# Shaping a nanobody against a DUF1330 domain

The target is a DUF1330 domain-containing protein from Alphaproteobacteria.

Target sequence: MTAFYIARVDITDRETYAEYARIAPGTVIAHGGKYRVRDGRTKTLEGKENNARNVVIEFPSFAQAEAWYNSPEYQAIIPTRQEASESDHFIVEGYW

The site is a helical surface formed by target residues T16, E19, R22, I23 and G26, together with a second stretch running from P72 to E83. The binder is a nanobody of 112 residues, numbered sequentially along the chain.

Starting sequence: EVQLVESGGGLVQAGGSLRLSCVASGITISGLAFAWYRQPPGNERDWVATIFPSRTNYADSVKGRFTVSRDNAKNTLYLQMNSLEPEDTATYYCWDLDNKIWGQGTLVTVSS

Predicted structure:
Amino acid sequence: MTAFYIARVDITDRETYAEYARIAPGTVIAHGGKYRVRDGRTKTLEGKENNARNVVIEFPSFAQAEAWYNSPEYQAIIPTRQEASESDHFIVEGYW
Amino acid sequence: EVQLVESGGGLVQAGGSLRLSCVASGITISGLAFAWYRQPPGNERDWVATIFPSRTNYADSVKGRFTVSRDNAKNTLYLQMNSLEPEDTATYYCWDLDNKIWGQGTLVTVSS
């Protein structure tokens, strides 16, 4: 059953965030992840305006998404992301 | 071929200091990101520190005691380890985050 990592990121330091963003895709690919949304066009339909950077990554399984997030190579860059942004992050199981 | 070679490990008494080196060949380290990891005996590799061109980050367990740095002219990364504790005993590895290359490791043993 596929799973999705979803994040809504408000970048507060673009130069620092760019350093994280350069490395992060390689860690995702190493764990079988595929970006499905990476800061694509957003239109707010209801509620408060959302100008956040939206990220959706598909993983082959919930376990692989967890393994990626907890991997030594991804853990090494999380502090840089956290210093450069305010964000929500979670993993959800897909429906198929 | 890209290689990373760590050195500077050894036996040190608790409270002591060591400086580890990670010499890169086949690449130029300028503009790249590197990390130090350590693997305690019988355990998994743990993240220690990351150095980006613009900033460094440290694991909570080493903050204030360890400092990571780079010398682009010597194509070398450093890990300065101060106030060493027995819990710091591990094989230390450098990792090239851009090229995804591990060094071979250098053993640090901290005796009480």

At the outset, the nanobody's CDR2 loop lies against target E19 and T80, its CDR3 meets R22 and I23, and its framework rests on P72, A76 and P79. All structures and binding outcomes here are computed from modeled complexes, and none is measured. Each design is made from the best one so far, called the parent, and compared with it.

## The contacts around target R22 and I23

The first design changes D to N at position 98 in CDR3, and computed binding goes down sharply. In the parent, D98 forms a salt bridge with target R22. Asparagine has nearly the same shape but no charge, and the variant cannot be docked with confidence. The charge pairing therefore appears important, and the starting design remains the parent.

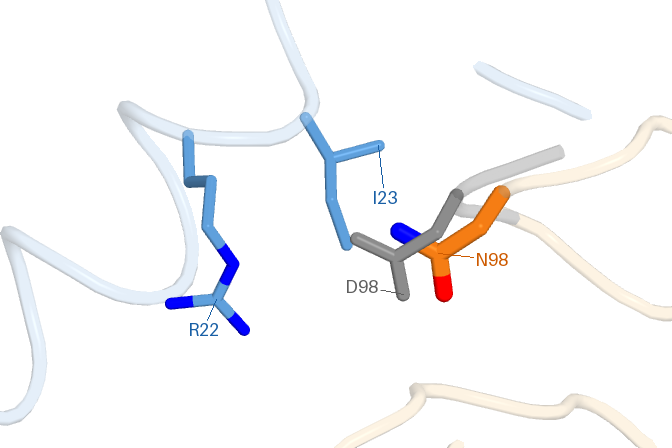
D to N at position 98 near target R22 and I23, with the old side chain gray, the new one orange and target residues blue. These views use one predicted model apiece and draw its polar contacts as dashes; some don't hold up in repeat predictions, and the text doesn't count them.

Changing F to G at position 52 in CDR2 ranks far worse. The ring of F52 packs against target E19, I77 and T80, whereas glycine has no side chain to cover that surface. No reliable binding arrangement emerges, probably because the substitution leaves a gap within the interface.

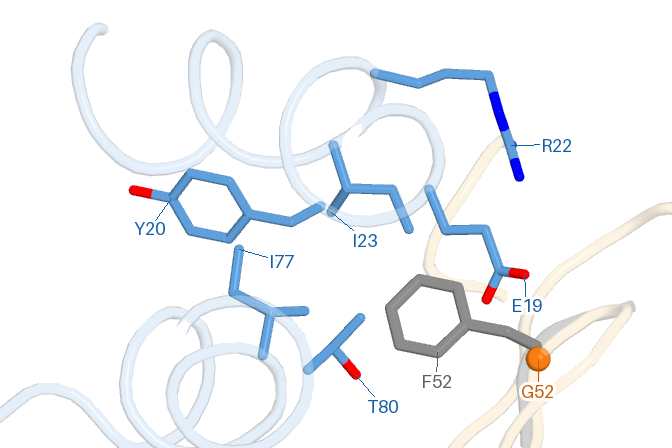
F to G at position 52, with target E19, I23, I77 and T80.

The next design combines F to M at position 52 with T to I at position 56, and it outperforms the parent in silico. M52 keeps the packing on target E19 and T80 and touches I23 in place of I77. Nearby, binder P53 now packs on E19, and S54 gains a hydrogen bond to target T16. Position 56 makes no lasting contact with either side chain. Flexible, nonpolar methionine may fit this surface better than a rigid ring, although the mutations are not tested separately. Both are carried forward.

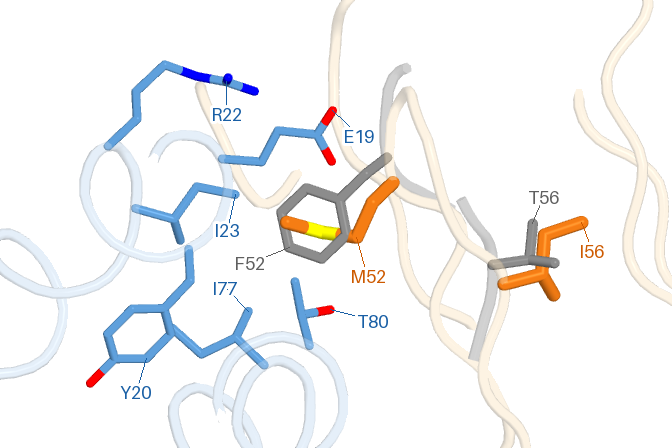
F to M at position 52 and T to I at position 56, with target E19, I23, I77 and T80.

M to R at position 52 is predicted to diminish binding greatly. The packing of M52 on target E19, I23 and T80 gives way to an uncertain complex. Arginine might seem a natural partner for E19, but its large, charged tip is probably hard to accommodate beside the target's isoleucines.

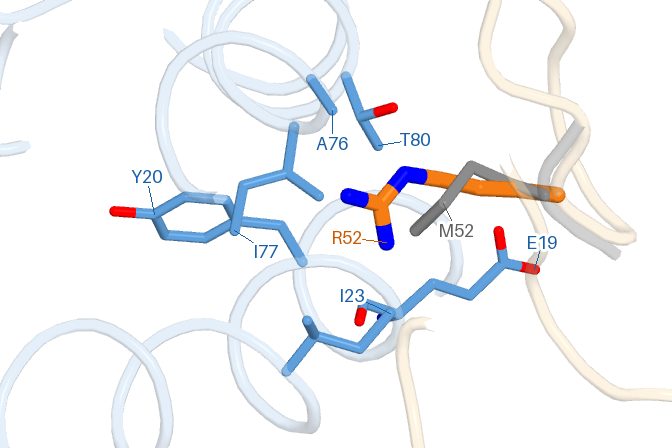
M to R at position 52, laid onto the parent's pose, with target E19, I23, I77 and T80.

## CDR2 and the neighboring loops

A design with A to L at position 33 and S to T at position 54 is far inferior by the score. In the parent, A33 of CDR1 only grazes target R22 and I23, while S54 hydrogen-bonds to T16 and E19. Both replacements add bulk, so crowding is plausible, but the variant has no dependable placement from which to identify the cause.

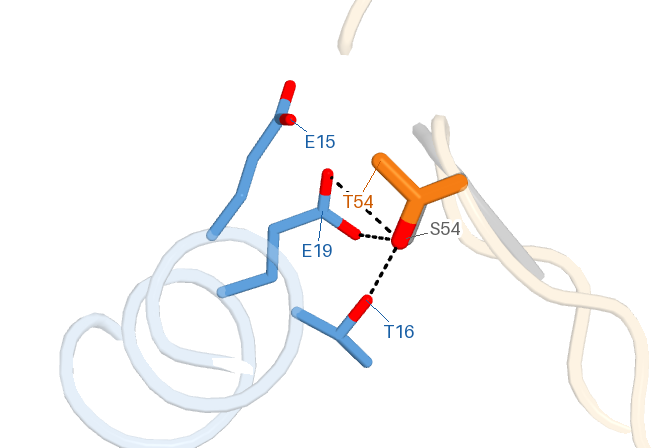
S to T at position 54, with target E15, T16 and E19.

T to D at position 50, together with P to L at position 53, also ranks far worse. The parent's T50 hydrogen-bonds to the backbone of target A76, and its P53 packs on E19. Aspartate cannot ordinarily donate a hydrogen bond as threonine does, and removing proline may loosen the loop. Either could contribute to the failure to find a convincing complex.

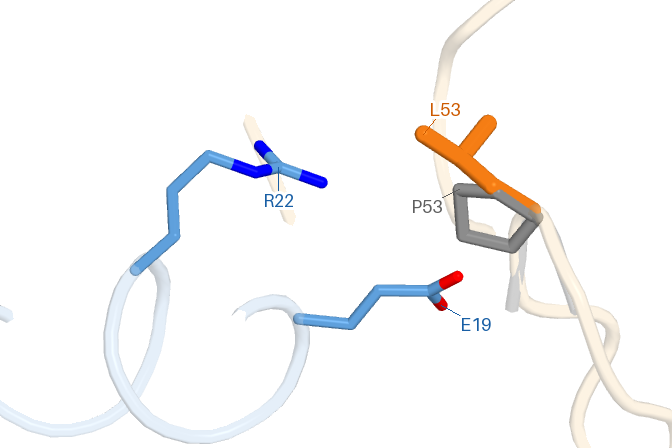
P to L at position 53, with target E19 and R22.

With M to N at position 52, computed binding falls steeply. Asparagine is shorter and more polar than the methionine lying across target E19, I23 and T80, and the docking again becomes unreliable. Taken with glycine and arginine, this suggests that the position needs a substantial nonpolar side chain.

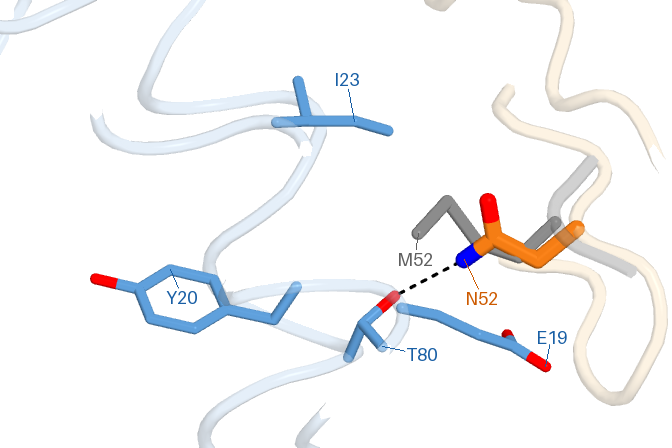
M to N at position 52, with target E19, Y20, I23 and T80.

Pairing D to M at position 98 with K to N at position 100 underperforms in silico. M98 packs on target I23 but cannot form the salt bridge to R22, and N100 loses the lysine's contact with G26. Binder L97 shifts from target I23 and I77 to A76, binder W95 picks up P72, and S54 loses its bond to T16. The new packing apparently fails to repay these losses. A defined complex does survive without D98, so lost charge alone may not explain the severity of the earlier asparagine result.

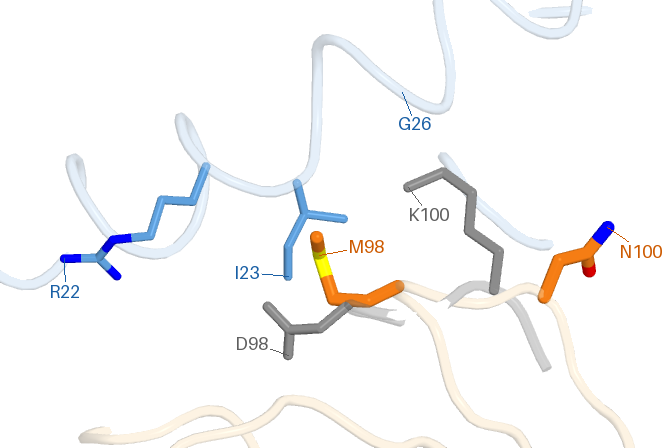
D to M at position 98 and K to N at position 100, with target R22, I23 and G26.

S to A at position 54 is predicted to diminish binding. Alanine preserves the backbone hydrogen bond to target E19 but lacks the hydroxyl that bonds to T16 and E19. Neighboring R55 also loses a salt bridge it makes with target D13 in the parent. Since only the hydroxyl is removed, that group appears to help hold this end of the loop in place.

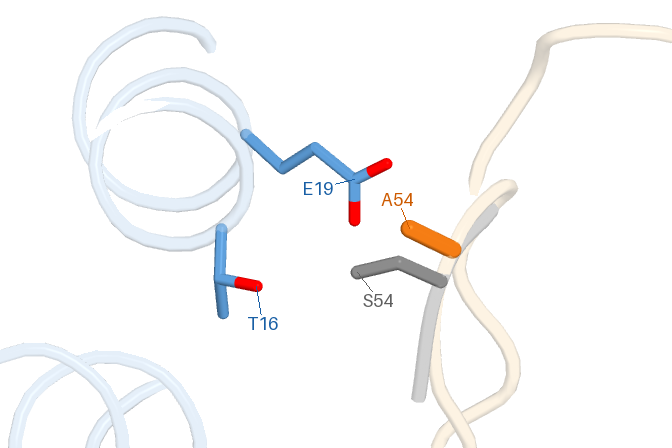
S to A at position 54, with target T16 and E19.

## The rim of the interface

Changing R to G at position 55 and N to H at position 57 is predicted to boost binding. Glycine gives up all of the arginine's contacts, including salt bridges to target D13 and E83 and a hydrogen bond to T16. H57 retains the asparagine's packing on P79 and hydrogen bond to E83, loses the bond to T80, and adds packing on E83. Binder S54 now packs on T16 instead of bonding to it.

The contacts alone do not explain the gain. Exposed salt bridges often contribute little, and glycine may ease the turn while histidine covers more surface. Neither mutation can be credited individually, and both enter the new parent.

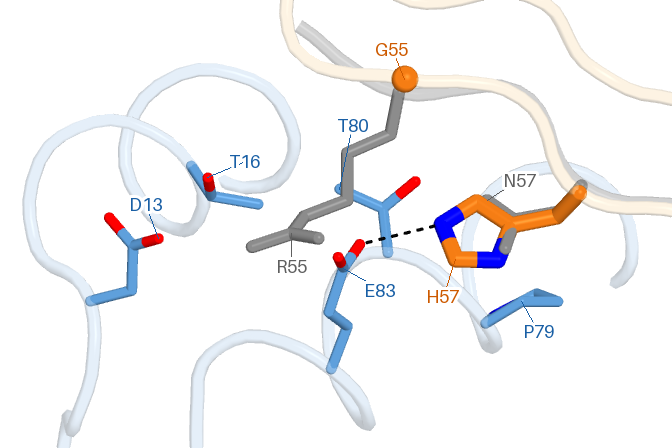
R to G at position 55 and N to H at position 57, with target D13, T16, P79, T80 and E83.

A design carrying M to L at position 52 and H to T at position 57 ranks far worse. In this parent, M52 spans target E19, I23, I77 and T80, while H57 engages P79 and E83. The variant settles into no trustworthy arrangement. Branched leucine may fit poorly, threonine may be too short, or both, so a nonpolar residue at 52 is no guarantee.

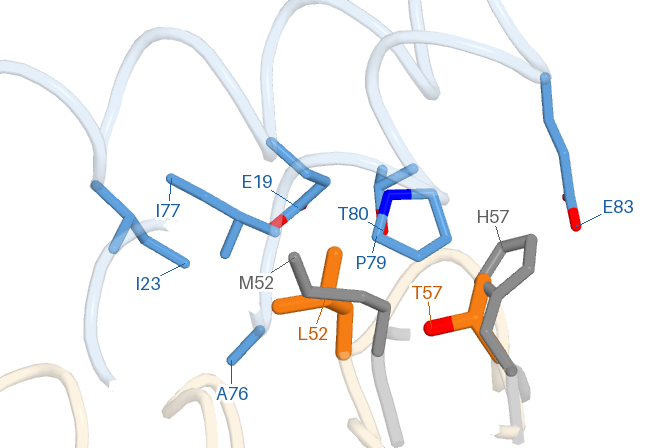
M to L at position 52 and H to T at position 57, with target E19, I23, I77, P79, T80 and E83.

S to E at position 30 leaves computed binding about the same. Neither side chain at this CDR1 position makes a sustained contact with the target, so the added charge seems to have no partner. The parent is retained.

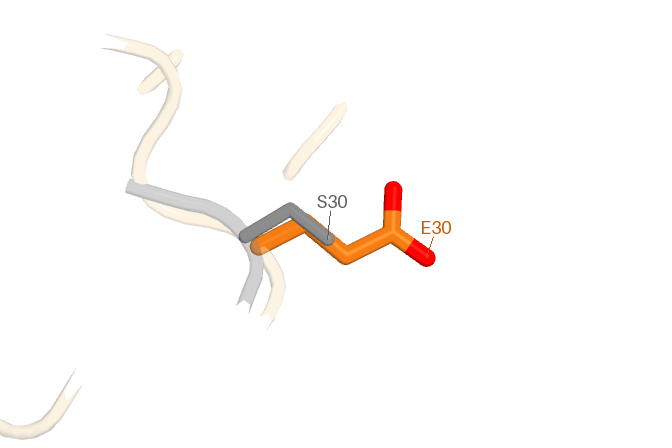
S to E at position 30, with no target residue close enough to be drawn.

Introducing P to Y at position 53 and S to Y at position 54 gives a design that is inferior by the score. Y53 makes a backbone hydrogen bond to target E19 in place of the proline's packing. Y54 packs on E15, T16 and E19 and bonds to E15, keeping the backbone bond to E19 but losing the serine's side-chain bond. Meanwhile, M52 loses target I23. The large rings may gain peripheral contacts at the expense of central packing.

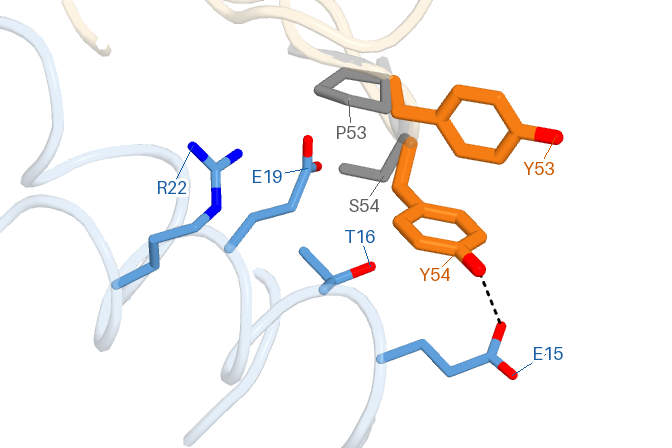
P to Y at position 53 and S to Y at position 54, with target E15, T16, E19 and R22.

## CDR1, CDR3 and the face between the loops

A to Q at position 33, combined with L to G at position 97, sends computed binding far down. Q33 packs on target I23, which alanine only brushes. However, G97 scarcely reaches I23 and loses the leucine's contact with I77, and M52 also parts from I23. Polar glutamine is probably a poor substitute for this nonpolar cover, though the effects of the mutations cannot be separated.

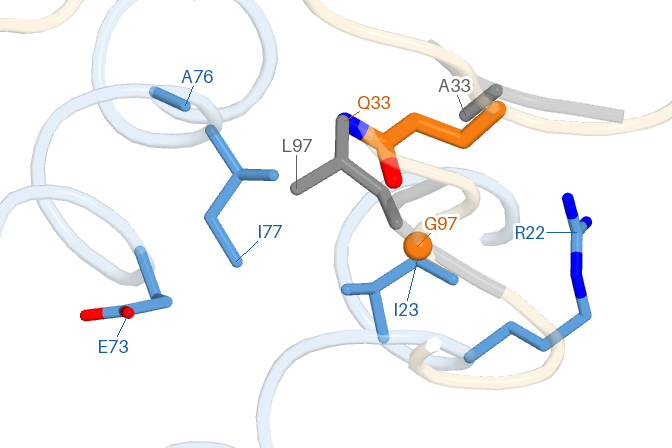
A to Q at position 33 and L to G at position 97, with target R22, I23 and I77.

G to N at position 31 ranks about level with the parent. Both residues make only glancing contact with target R22, so the added amide appears to offer nothing. The mutation is not kept.

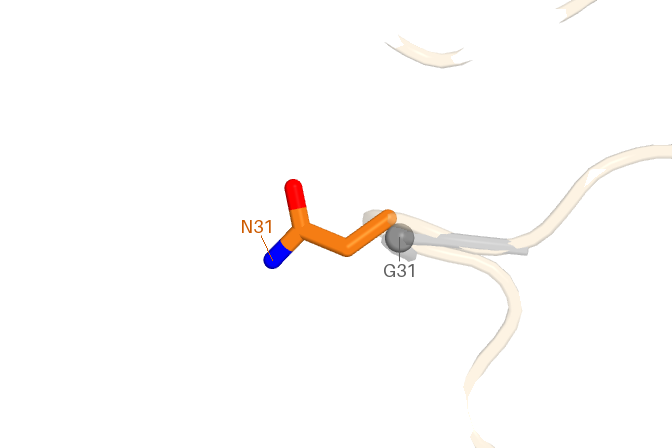
G to N at position 31, with no target residue close enough to be drawn.

W to A at position 95 is superior by the score. The tryptophan, at the base of CDR3, only skims target E73, and alanine makes no persistent contact. The changes lie elsewhere: framework Y37 gains packing on E73 and A76, and the backbone of binder G31 bonds to R22. In exchange, Y37 loses its hydrogen bond to the P72 backbone, L97 leaves I77, and K100 leaves G26. Removing the bulky ring may let the nanobody settle more favorably against the helices. This design becomes the parent.

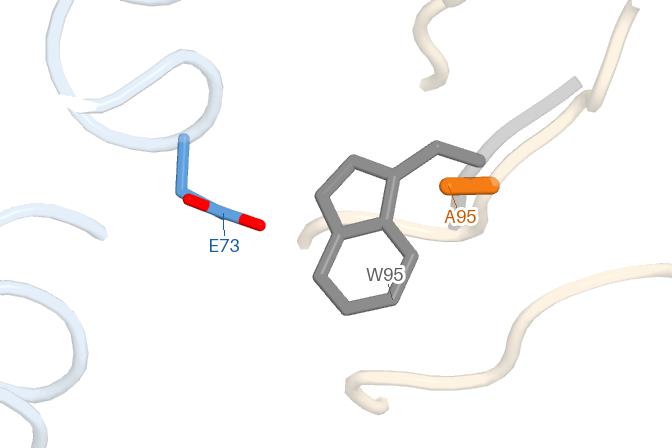
W to A at position 95, with target E73.

T to I at position 50 underperforms in silico. Isoleucine packs on target A76 and I77 but cannot make the threonine's hydrogen bond to the A76 backbone, and binder Y37 loses its packing on A76. A small hydrogen-bond donor seems to suit this spot, which is also consistent with the earlier design containing aspartate.

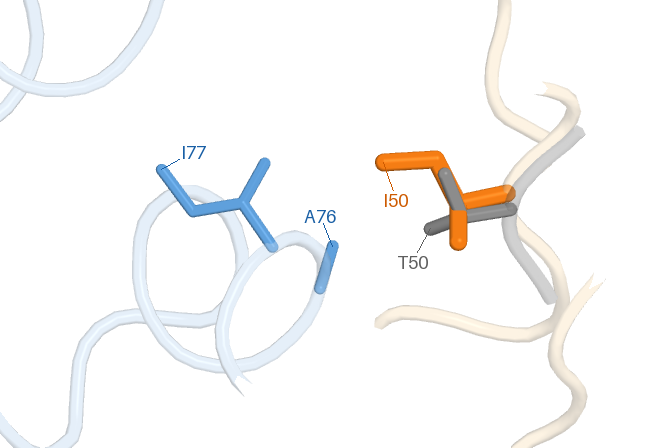
T to I at position 50, with target A76 and I77.

P to L at position 53, this time with D to T at position 98, ranks worse. L53 trades packing on target E19 for a backbone hydrogen bond, and T98 makes no stable contact in place of the R22 salt bridge. Binder G31 also loses its bond to R22, and M52 loses I23. Both loops appear to be disturbed, and neither mutation can be blamed alone.

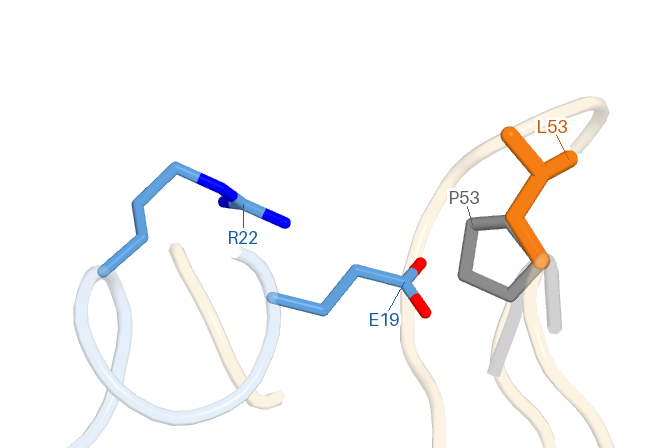
P to L at position 53, with target E19 and R22.

## What the target favors

The best design overall carries F to M at position 52, R to G at 55, T to I at 56, N to H at 57 and W to A at 95. It ranks far better than the start, and its interface is predicted with confidence.

Final sequence: EVQLVESGGGLVQAGGSLRLSCVASGITISGLAFAWYRQPPGNERDWVATIMPSGIHYADSVKGRFTVSRDNAKNTLYLQMNSLEPEDTATYYCADLDNKIWGQGTLVTVSS

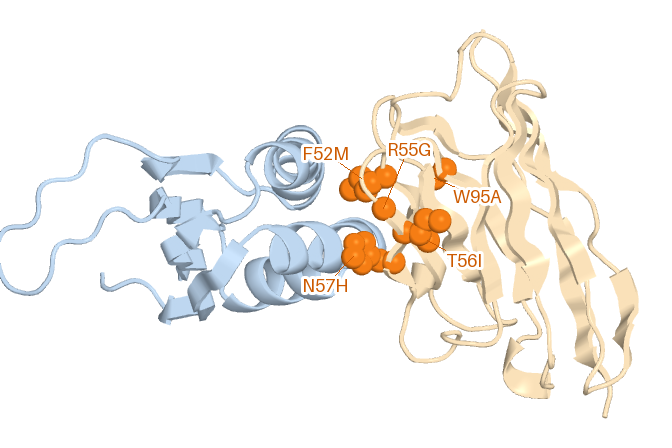
The whole final complex, with the target pale blue, the binder pale orange and side chains that differ from the start as orange spheres.

The predictions favor a nonpolar center, with binder M52 spanning target E19, I23, I77 and T80, and L97 beside it on I23. Framework Y37, W47 and W102 supply aromatic cover along the target stretch from P72 to P79, while position 95 does better with alanine than with tryptophan.

Around this center, the models prefer specific polar partners: an acid at binder position 98 for target R22, a small hydroxyl at 54 for E19, and threonine at 50 for the A76 backbone. Proline at 53 packs on E19, and histidine at 57 serves P79 and E83 when accompanied by glycine at 55. Positions 30 and 31 tolerate the substitutions tried without benefiting.

The computed results argue most clearly against glycine, asparagine or arginine at 52, against neutralizing D98, and against removing the hydroxyl at 50 or 54. Enlarging 33, replacing P53 and shortening L97 also look unfavorable, although each is tested only alongside another mutation.